An antibody Fv against a DUF1902 domain-containing protein from Streptosporangiaceae

Target sequence: MTAHRLTFKVTRSRALDTGEDVWVALAVGAPGSVSGESLAELVEEVEAVKHFCLGLPKETPVSVEYVYELPGLPQDVLTSYRRERAHLDESARAIAVRLREAGLSERDSAMLLDVPESRTDLLERSA

Starting Fv: VH: QVQLVESGPGRVKPSQTLSLTCTVSGDSISKNRRIWNWIRQPAGKELEWIGRIFANGFPQYNPSLKSRVTISVDRSKNEFSLTLNSVTAADTAVYFCGRFVPQKGINYWGQGTLVTVSS VL: AIQMTQSPSTLSASVGDRVTITCRASQDIYSYFAWYQQKPGKAPKLLIYDADSLESGVPTRFSGSGSGTEFTLTISSLQPDDFASYYCQQYRRSVTFGRGTKVEIK

A model of the two together, with the target as the first chain:
């Protein structure tokens, strides 16, 4: 299956009908605009329209990237933070594989990696 | 109930600019999953899509018209508009506005307004 | 741009007839496809969306079928109210209407 990516630029704006501040997402390089009162609602709305935005069947896997534009936060700070976290998680998964091959329990592996045991996404084999 | 109403001059001289407004009631032009369209139909002829605009102001135009067309939104008035430059007699048509919902088509239409291009 | 080829352009039929109208897309549009009915002097009315889903309030004698590039509107038993023009529409990328089919009384 071909991997498809869609980027949304996310900002704060004022809703015409309620006067409340809302999150607004604009598709980059594709048609699409949604809003939500919370980021959780915004993500639900994006997921509901992402296939339409790309002109793809509903069963097609689509990866969504969010780029946040917030007053008082330089554009690259949040992006860099999330990228660094993803890099650390990837390293932790690689180390966890070696620890499991060495016979260590998930509990001991979690201690060595300095992560909670609840991070099963890091400690277990990738699906 | 959702209602769309086209308004603008019924007659435009050749080479001038046609301007129309669609006023939306019973819905908000800023709401999710809504895309606002302009369509036209010359007398006795086929429907022709002119273009559409998303709530955030992102437009998309029929390639055959895009050099002459502008669609915009006015969120404070709950309206969207059409501007067509350099009109000719070929632009004489009934002009419709319509609300598109993704994966459902245009489910609300205005009643249409006739625009005649003549000297 | 995606082209829509609609046929026939004109169709003469009698009340009670089974009527079939077709549209062919120049590219795969999956099920991003709709049918409209238009009577003289009126705005078009949505009949079928998502290729085969009946719009609320539309009689069940109307049905849509097809996916990909070939789509069909069927009226199982034509009624007097059904003499009108019918337009297909793709909405996968931008919007394109077919040229229409006028269904006339025979």
């Amino acid at each position: 299956m071909t991997a498809h990516r869609l980027t949304f630029k996310v900002t704060r704006s004022r809703a015409l009908d309620t006067g409340e501040d809302v999150w607004v997402a604009l598709a980059v390089g594709a048609p699409g605009s949604v809003s939500g009162e919370s980021l959780a609602e915004l993500v639900e709305e994006v997921e509901a329209v992402k296939h339409f935005c790309l002109g793809l069947p509903k069963e097609t896997p689509v990866s969504v990237e969010y780029v946040y534009e917030l007053p008082g936060l330089p554009q690259d700070v949040l992006t860099s933070y999330r990228r660094e976290r993803a890099h650390l998680d990837e390293s932790a998964r690689a180390i966890a594989v070696r620890l499991r091959e060495a016979g260590l329990s998930e509990r001991d592996s979690a201690m060595l990696l300095d992560v909670p045991e609840s991070r099963t996404d890091l400690l277990e084999r990738s699906a | 109930q959702v209602q769309l109403v086209e308004s603008g001059p019924g007659r435009v001289k050749p080479s001038q600019t046609l301007s129309l407004t669609c006023t939306v009631s019973g819905d908000s032009i800023s709401k999710n999953r809504r895309i606002w369209n302009w369509i036209r139909q010359p007398a006795g002829k086929e429907l022709e899509w002119i273009g559409r605009i998303f709530a955030n102001g992102f437009p998309q135009y029929n390639p055959s018209l895009k050099s002459r067309v502008t669609i915009s939104v006015d969120r404070s008035k709950n309206e969207f508009s059409l501007t067509l430059n350099s009109v000719t007699a070929a632009d004489t048509a009934v002009y419709f506005c319509g609300r598109f919902v993704p994966q459902k088509g245009i489910n609300y239409w205005g009643q249409g307004t006739l625009v005649t291009v003549s000297s | 741009a995606i082209q829509m080829t609609q046929s026939p352009s004109t169709l003469s039929a009698s009340v009670g007839d089974r009527v079939t109208i077709t549209c062919r897309a120049s590219q795969d549009i999956y099920s991003y496809f709709a049918w409209y009915q238009q009577k003289p002097g009126k705005a078009p009315k949505l009949l079928i969306y998502d290729a085969d889903s009946l719009e609320s309030g539309v009689p069940t004698r109307f049905s849509g079928s097809g996916s990909g590039t070939e789509f069909t509107l069927t009226i199982s038993s034509l009624q007097p109210d059904d003499f009108a023009s019918y337009y297909c529409q793709q909405y996968r990328r931008s919007v394109t209407f077919g040229r229409g089919t006028k269904v006339e009384i025979k």

The site on this DUF1902 protein has two parts. One is a loop and strand running from Pro31 to Ser35, with Val24 and Leu26 nearby. The other is a helix bearing Glu45, Val49 and Phe52, followed by a loop from Gly55 to Lys58. In the starting design, CDR-H1 and CDR-H2 meet the strand, residues of CDR-H1 and CDR-H3 gather around Phe52, and VL hydrogen-bonds to the backbone where the helix ends.

Antibody residues are marked VH or VL and numbered sequentially along each chain, not by an antibody scheme; unmarked residues belong to the target. All structures and binding outcomes here are computed predictions, with no experimental measurement behind them. Each round alters the reference, meaning the best design so far, and is judged against it.

Round 1. With VH N56E, in CDR-H2, the Fv is predicted to bind better. The asparagine rests against Leu26 and Ser33. The longer glutamate lies along Val24, Ser33 and Val34, and forms hydrogen bonds with Ser33 and with both the side chain and backbone of Ser35. A carboxylate is a good acceptor for hydroxyl and amide groups, which probably outweighs the hydrogen bonds lost from VH Asn32 to the Ser35 side chain and from VH Gln103 to Lys58. This variant becomes the reference.

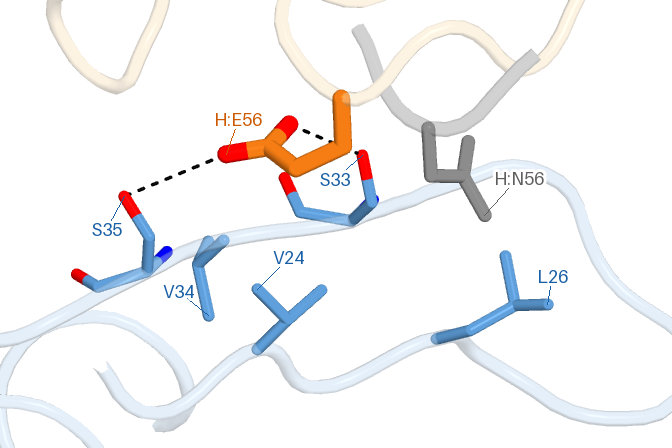
VH N56E beside Val24, Leu26 and Ser33 to Ser35, with the old side chain in gray, the new one in orange and target residues in blue. Here and below, any dashes link polar atoms that lie close in one sampled model; a bond that most other predictions lack is treated as absent in the text.

Round 2. VH F54V, also in CDR-H2, leaves the design far less likely to bind, by the model. In the reference, the phenylalanine touches Pro31, Gly32 and Phe52, linking the two parts of the site. Valine is hydrophobic too, but is presumably too short to span them. The variant cannot be placed reliably on the target, so its own contacts are unknown.

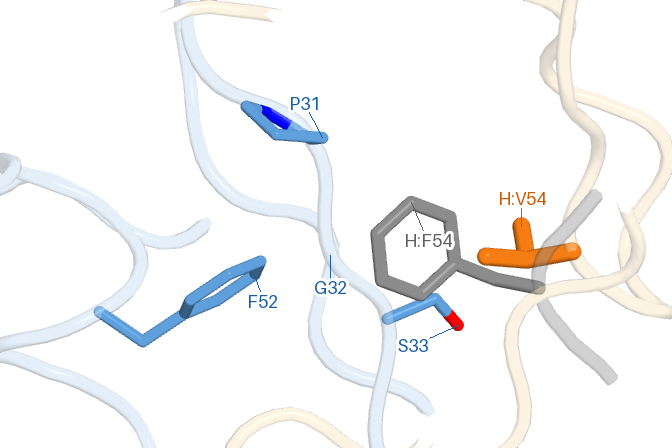
VH F54V with Pro31, Gly32, Ser33 and Phe52.

Round 3. The substitutions VL Y32F, D50S and Y91R, one in each light-chain CDR, together give a design predicted to bind far worse. VL Tyr32 loses the hydroxyl that bonds to the backbone of His51 and Leu56. VL Asp50 and VL Tyr91 only graze Lys58 and Phe52, respectively, in the reference. No dependable complex emerges, and the loss cannot be assigned to any single change.

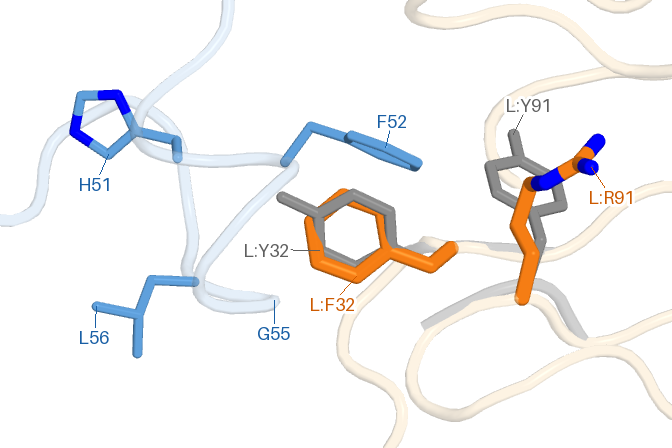
VL Y32F and Y91R laid onto the reference pose, near His51, Phe52, Gly55 and Leu56.

Round 4. Carrying VL Y32F alone, the Fv is predicted to bind about as well as the reference. The ring stays against Gly55 and Leu56, although the backbone hydrogen bonds and the Phe52 contact disappear. The hydroxyl thus seems dispensable, and the previous result probably involves the other substitutions or their combination with this one. The reference keeps its tyrosine.

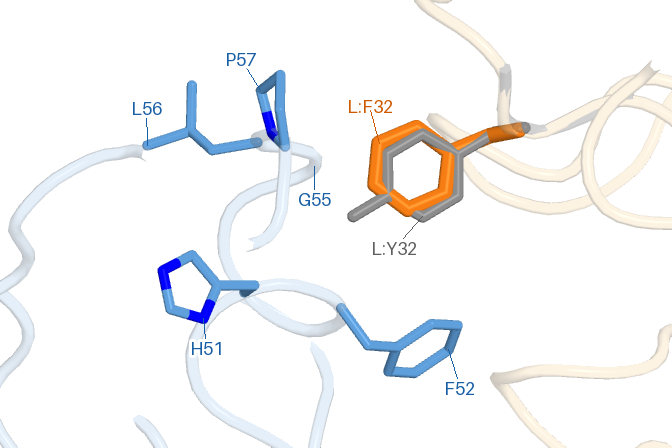
VL Y32F with His51, Phe52 and Gly55 to Pro57.

Round 5. Combining VH N32R with VL Y32L and R92K makes predicted binding far worse. All the original residues bond to target backbone: VH Asn32 in CDR-H1 at Ser35, VL Tyr32 at His51 and Leu56, and VL Arg92 in CDR-L3 at Gly55. Disturbing both parts of the site at once may be too much, but the modelled arrangement is too uncertain to show what the replacements do.

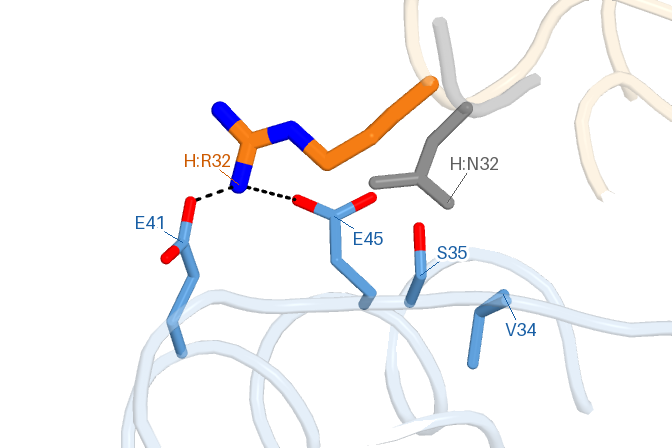
VH N32R with Val34, Ser35, Glu41 and Glu45.

Round 6. VH Q60E, in CDR-H2, leaves predicted binding essentially unchanged. Glutamine and glutamate are similar in shape, and each only brushes Pro31, so the added charge appears to find neither a partner nor a conflict. The substitution is not carried forward.

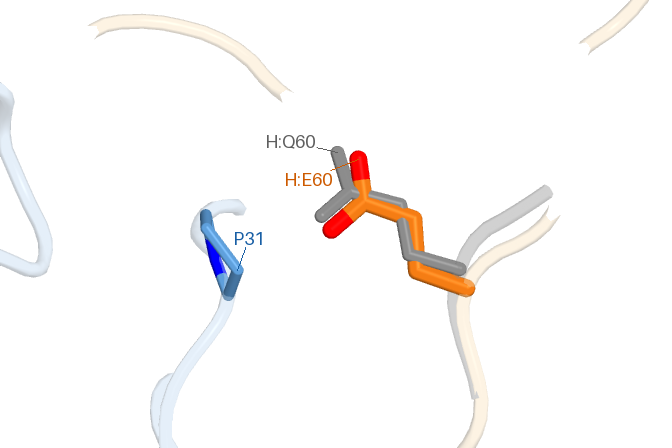
VH Q60E beside Pro31.

Round 7. A variant with VH R33F, VH F58W and VL Y30S is far less likely to bind, by the model. It gives up the salt bridge between VH Arg33, in CDR-H1, and Glu45. It also enlarges the CDR-H2 ring that lies on Leu26 and Ser33, and removes the CDR-L1 ring that covers Pro57. Any of these could matter, and there is no trustworthy structure of the variant to help separate them.

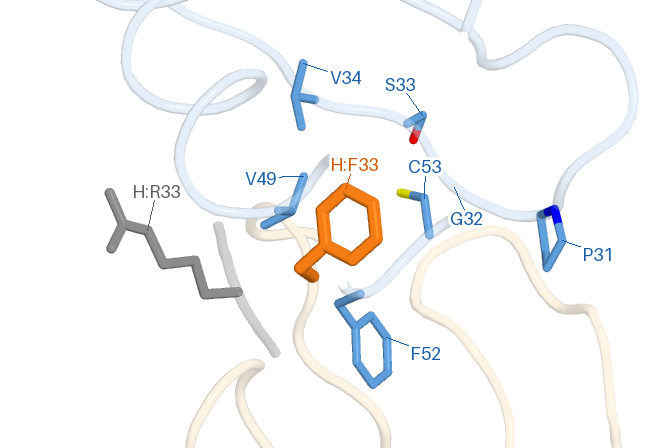
VH R33F with Pro31 to Val34, Val49, Phe52 and Cys53.

Round 8. With VH F54N, the design is predicted to bind far worse. Asparagine makes a hydrogen bond to Ser33 but replaces none of the ring's packing on Pro31, Gly32 and Phe52. Nearby, VH Glu56 loses its own bond to Ser33 and its contact with Val34. Taken with the valine result, this suggests that the position needs a broad surface that a small side chain, polar or not, cannot supply.

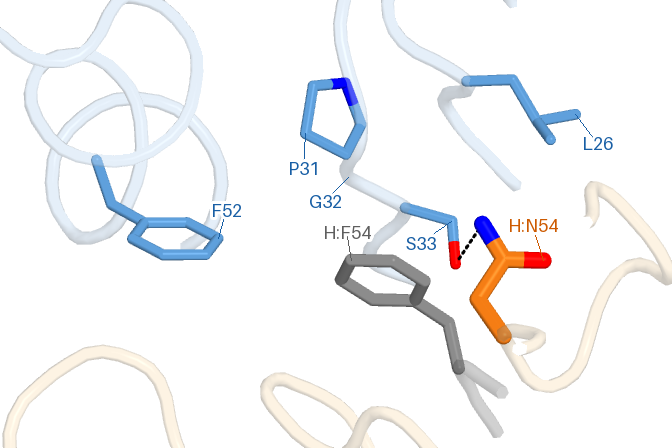
VH F54N with Leu26, Pro31 to Ser33 and Phe52.

Round 9. VH N32L, VH F100L and VL Y30R together make the Fv far less likely to bind, by the model. Leucine cannot reproduce the polar side chain of VH Asn32, which bonds to the Ser35 backbone. The other changes take aromatic rings away from Phe52, in the case of CDR-H3, and from Pro57. The variant has no well-defined placement, and the share of each substitution remains unknown.

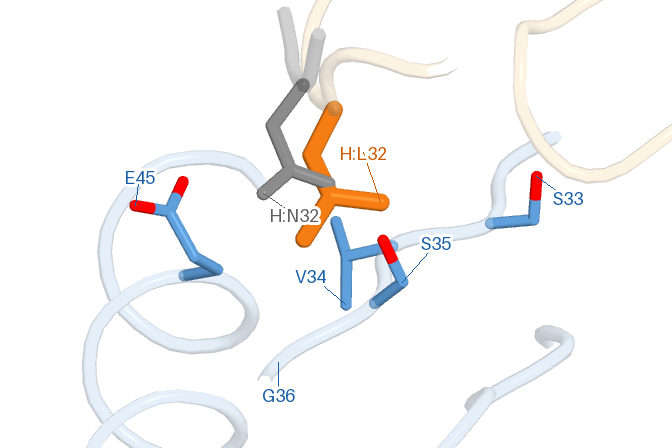
VH N32L laid onto the reference pose, near Ser33 to Gly36 and Glu45.

Round 10. VH F54W gives a design predicted to bind better. Tryptophan keeps the contacts with Gly32 and Phe52 and lies against Ser33 in place of Pro31, while VH Ser30 gains a hydrogen bond to Asp17. The larger ring plausibly fills the space between strand and helix more fully, a reading that also fits the losses with valine and asparagine. It joins VH N56E in the reference.

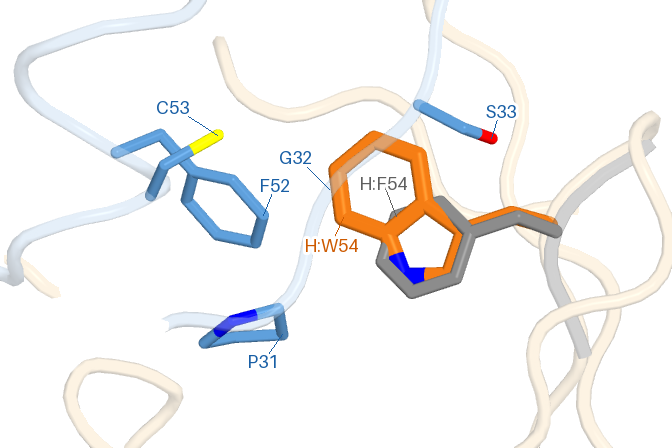
VH F54W with Pro31 to Ser33, Phe52 and Cys53.

Round 11. The VH R33H variant is predicted to bind worse. Histidine hydrogen-bonds to Glu45 and lies against both that residue and Val49, and framework residue VH Arg75 picks up a contact with Leu16. The salt bridge to Glu45 is gone, however. Histidine is mostly uncharged at neutral pH, and its new contacts apparently do not make up for the lost charge pairing.

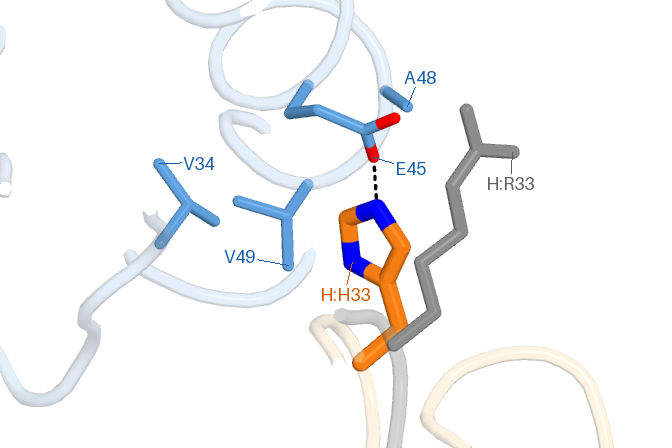
VH R33H with Val34, Glu45, Ala48 and Val49.

Round 12. VH N32R, now on its own, makes the Fv less likely to bind, by the model. Arginine forms salt bridges with Glu41 and Glu45, but gives up the asparagine's contact with Val34 and its hydrogen bond to the Ser35 backbone. A close fit to the strand seems to be worth more here than added ion pairs, which often contribute little when exposed to water.

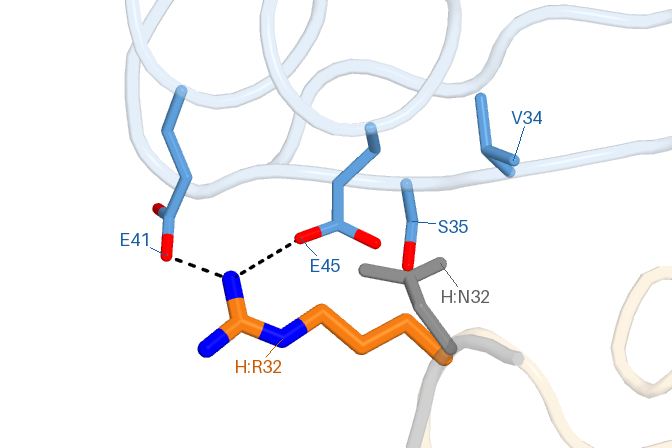
VH N32R among Val34, Ser35, Glu41 and Glu45.

Round 13. With VH S30G, VH R33S and VL Y91V, predicted binding is worse. Glycine loses the hydrogen bond to Asp17, and the serine replacing VH Arg33 scarcely reaches Glu45 or Val49. At VL 91, valine stays as marginal to Phe52 as tyrosine. The missing salt bridge is a plausible cause, in line with round 11, though this combination does not isolate it.

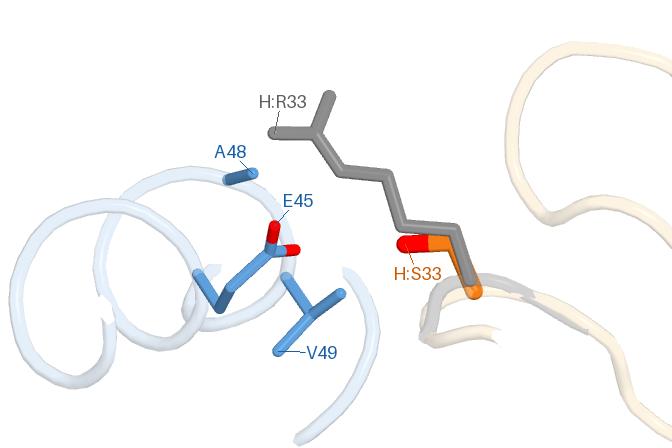
VH R33S with Glu45, Ala48 and Val49.

Round 14. VH P102A, in CDR-H3, leaves the design about as likely to bind, by the model. Proline rests on Phe52, whereas alanine holds no lasting contact with the target; elsewhere, VL Tyr30 comes against Gly55. The proline's contact seems either minor or easily compensated. The reference is unchanged.

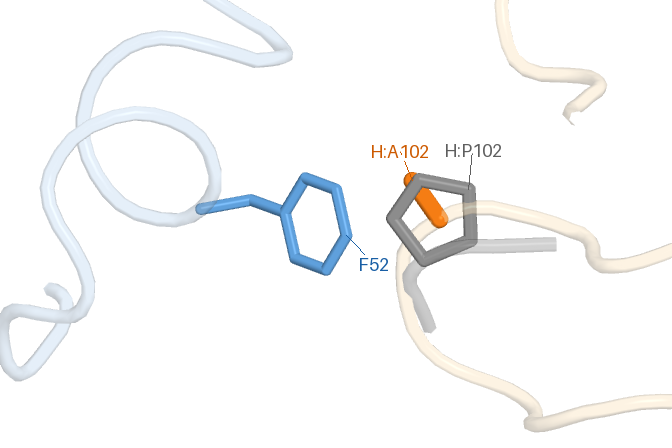
VH P102A beside Phe52.

Round 15. With VH N32D, the Fv is predicted to bind far worse. Aspartate preserves the asparagine's contacts and even adds a hydrogen bond to the Ser35 side chain, but it sets a negative charge close to Glu45. VH Ser30 also loses its bond to Asp17, while VH Arg75 gains contact with Leu16. Since the shape hardly changes, repulsion is the likeliest explanation.

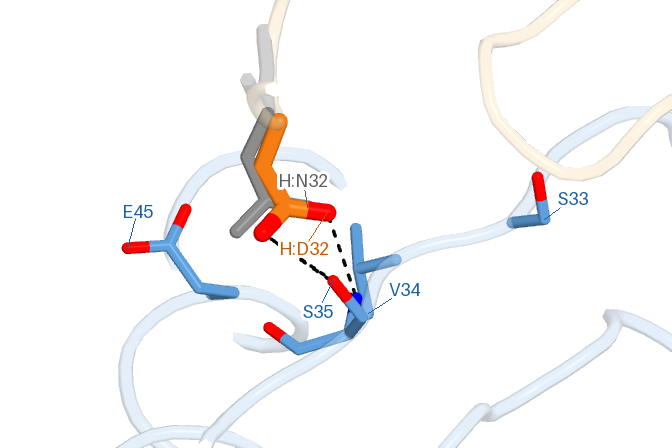
VH N32D with Ser33 to Ser35 and Glu45.

Round 16. VH F58T, VH Q103Y and VL Y91D together make the design more likely to bind, by the model. In CDR-H3, VH Gln103 has no stable partner in the reference. Tyrosine there lies against Val49, His51, Phe52 and Lys58 and hydrogen-bonds to the backbone of Ala48, His51 and Phe52. Threonine at VH 58 trades the ring's packing on Pro31 for glancing contacts, and VL 91 remains at the fringe of Phe52. In addition, VH Trp54 reaches Cys53, VH Pro102 reaches Val49, and the VH Glu56 backbone bonds to Ser33. The tyrosine makes the most visible difference, but none of these substitutions is tested alone, so the gain belongs to the set. All three enter the reference.

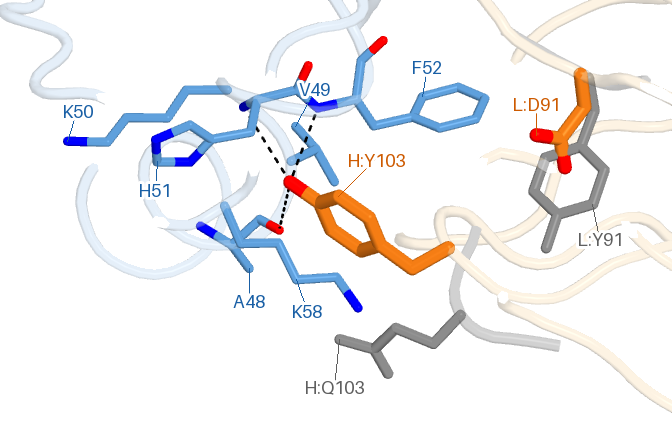
VH Q103Y and VL Y91D with Ala48 to Phe52 and Lys58.

Round 17. The VH P102V variant is predicted to bind much like the reference. Valine keeps the proline's contact with Phe52 but not that with Val49. VH Trp54 loses Cys53, and VH Tyr103 loses Val49 and its bond to the His51 backbone, while VL Arg93 gains Gly55. As with alanine, the position appears tolerant despite these shifts. Proline is retained.

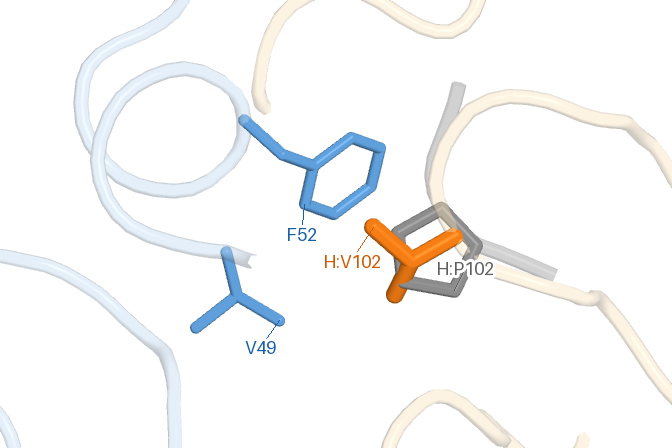
VH P102V with Val49 and Phe52.

The best design is that of round 16. It carries VH F54W, N56E, F58T and Q103Y together with VL Y91D, has a confidently modelled interface, and is predicted to bind far better than the starting Fv.

Final Fv: VH: QVQLVESGPGRVKPSQTLSLTCTVSGDSISKNRRIWNWIRQPAGKELEWIGRIWAEGTPQYNPSLKSRVTISVDRSKNEFSLTLNSVTAADTAVYFCGRFVPYKGINYWGQGTLVTVSS VL: AIQMTQSPSTLSASVGDRVTITCRASQDIYSYFAWYQQKPGKAPKLLIYDADSLESGVPTRFSGSGSGTEFTLTISSLQPDDFASYYCQQDRRSVTFGRGTKVEIK

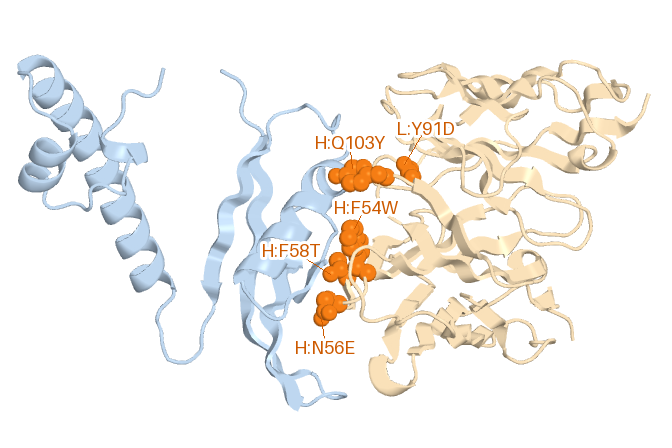
The whole final complex, with the target in pale blue, the Fv in pale orange and the side chains that differ from the start as orange spheres.

The predictions favor a binder that holds the strand with polar groups and surrounds Phe52 with hydrophobic ones. At VH 54 they favor a large aromatic ring linking these regions, with tryptophan ahead of phenylalanine. Along the strand they prefer glutamate at VH 56, facing Ser33 and Ser35, and neutral asparagine at VH 32, bonded to the Ser35 backbone. On the helix they prefer arginine at VH 33, paired with Glu45. Tyrosine at VH 103 fits the end of the helix, although it is supported only in company with VH Thr58 and VL Asp91. VH Ile35 and VH Phe100 also enclose Phe52, and VL Tyr30, VL Arg92 and VL Arg93 line the stretch from Leu54 to Pro57, but their individual worth is untested.

The changes to avoid, by the model, are a small side chain at VH 54, loss of the positive charge at VH 33, and either charge at VH 32, above all a negative one beside Glu45. Phenylalanine at VL 32, glutamate at VH 60, and alanine or valine at VH 102 are tolerated without predicted gain. On this surface, a new hydrogen bond or salt bridge does not appear to pay when it costs the central aromatic packing, displaces the bond to the strand's backbone, or brings like charges together.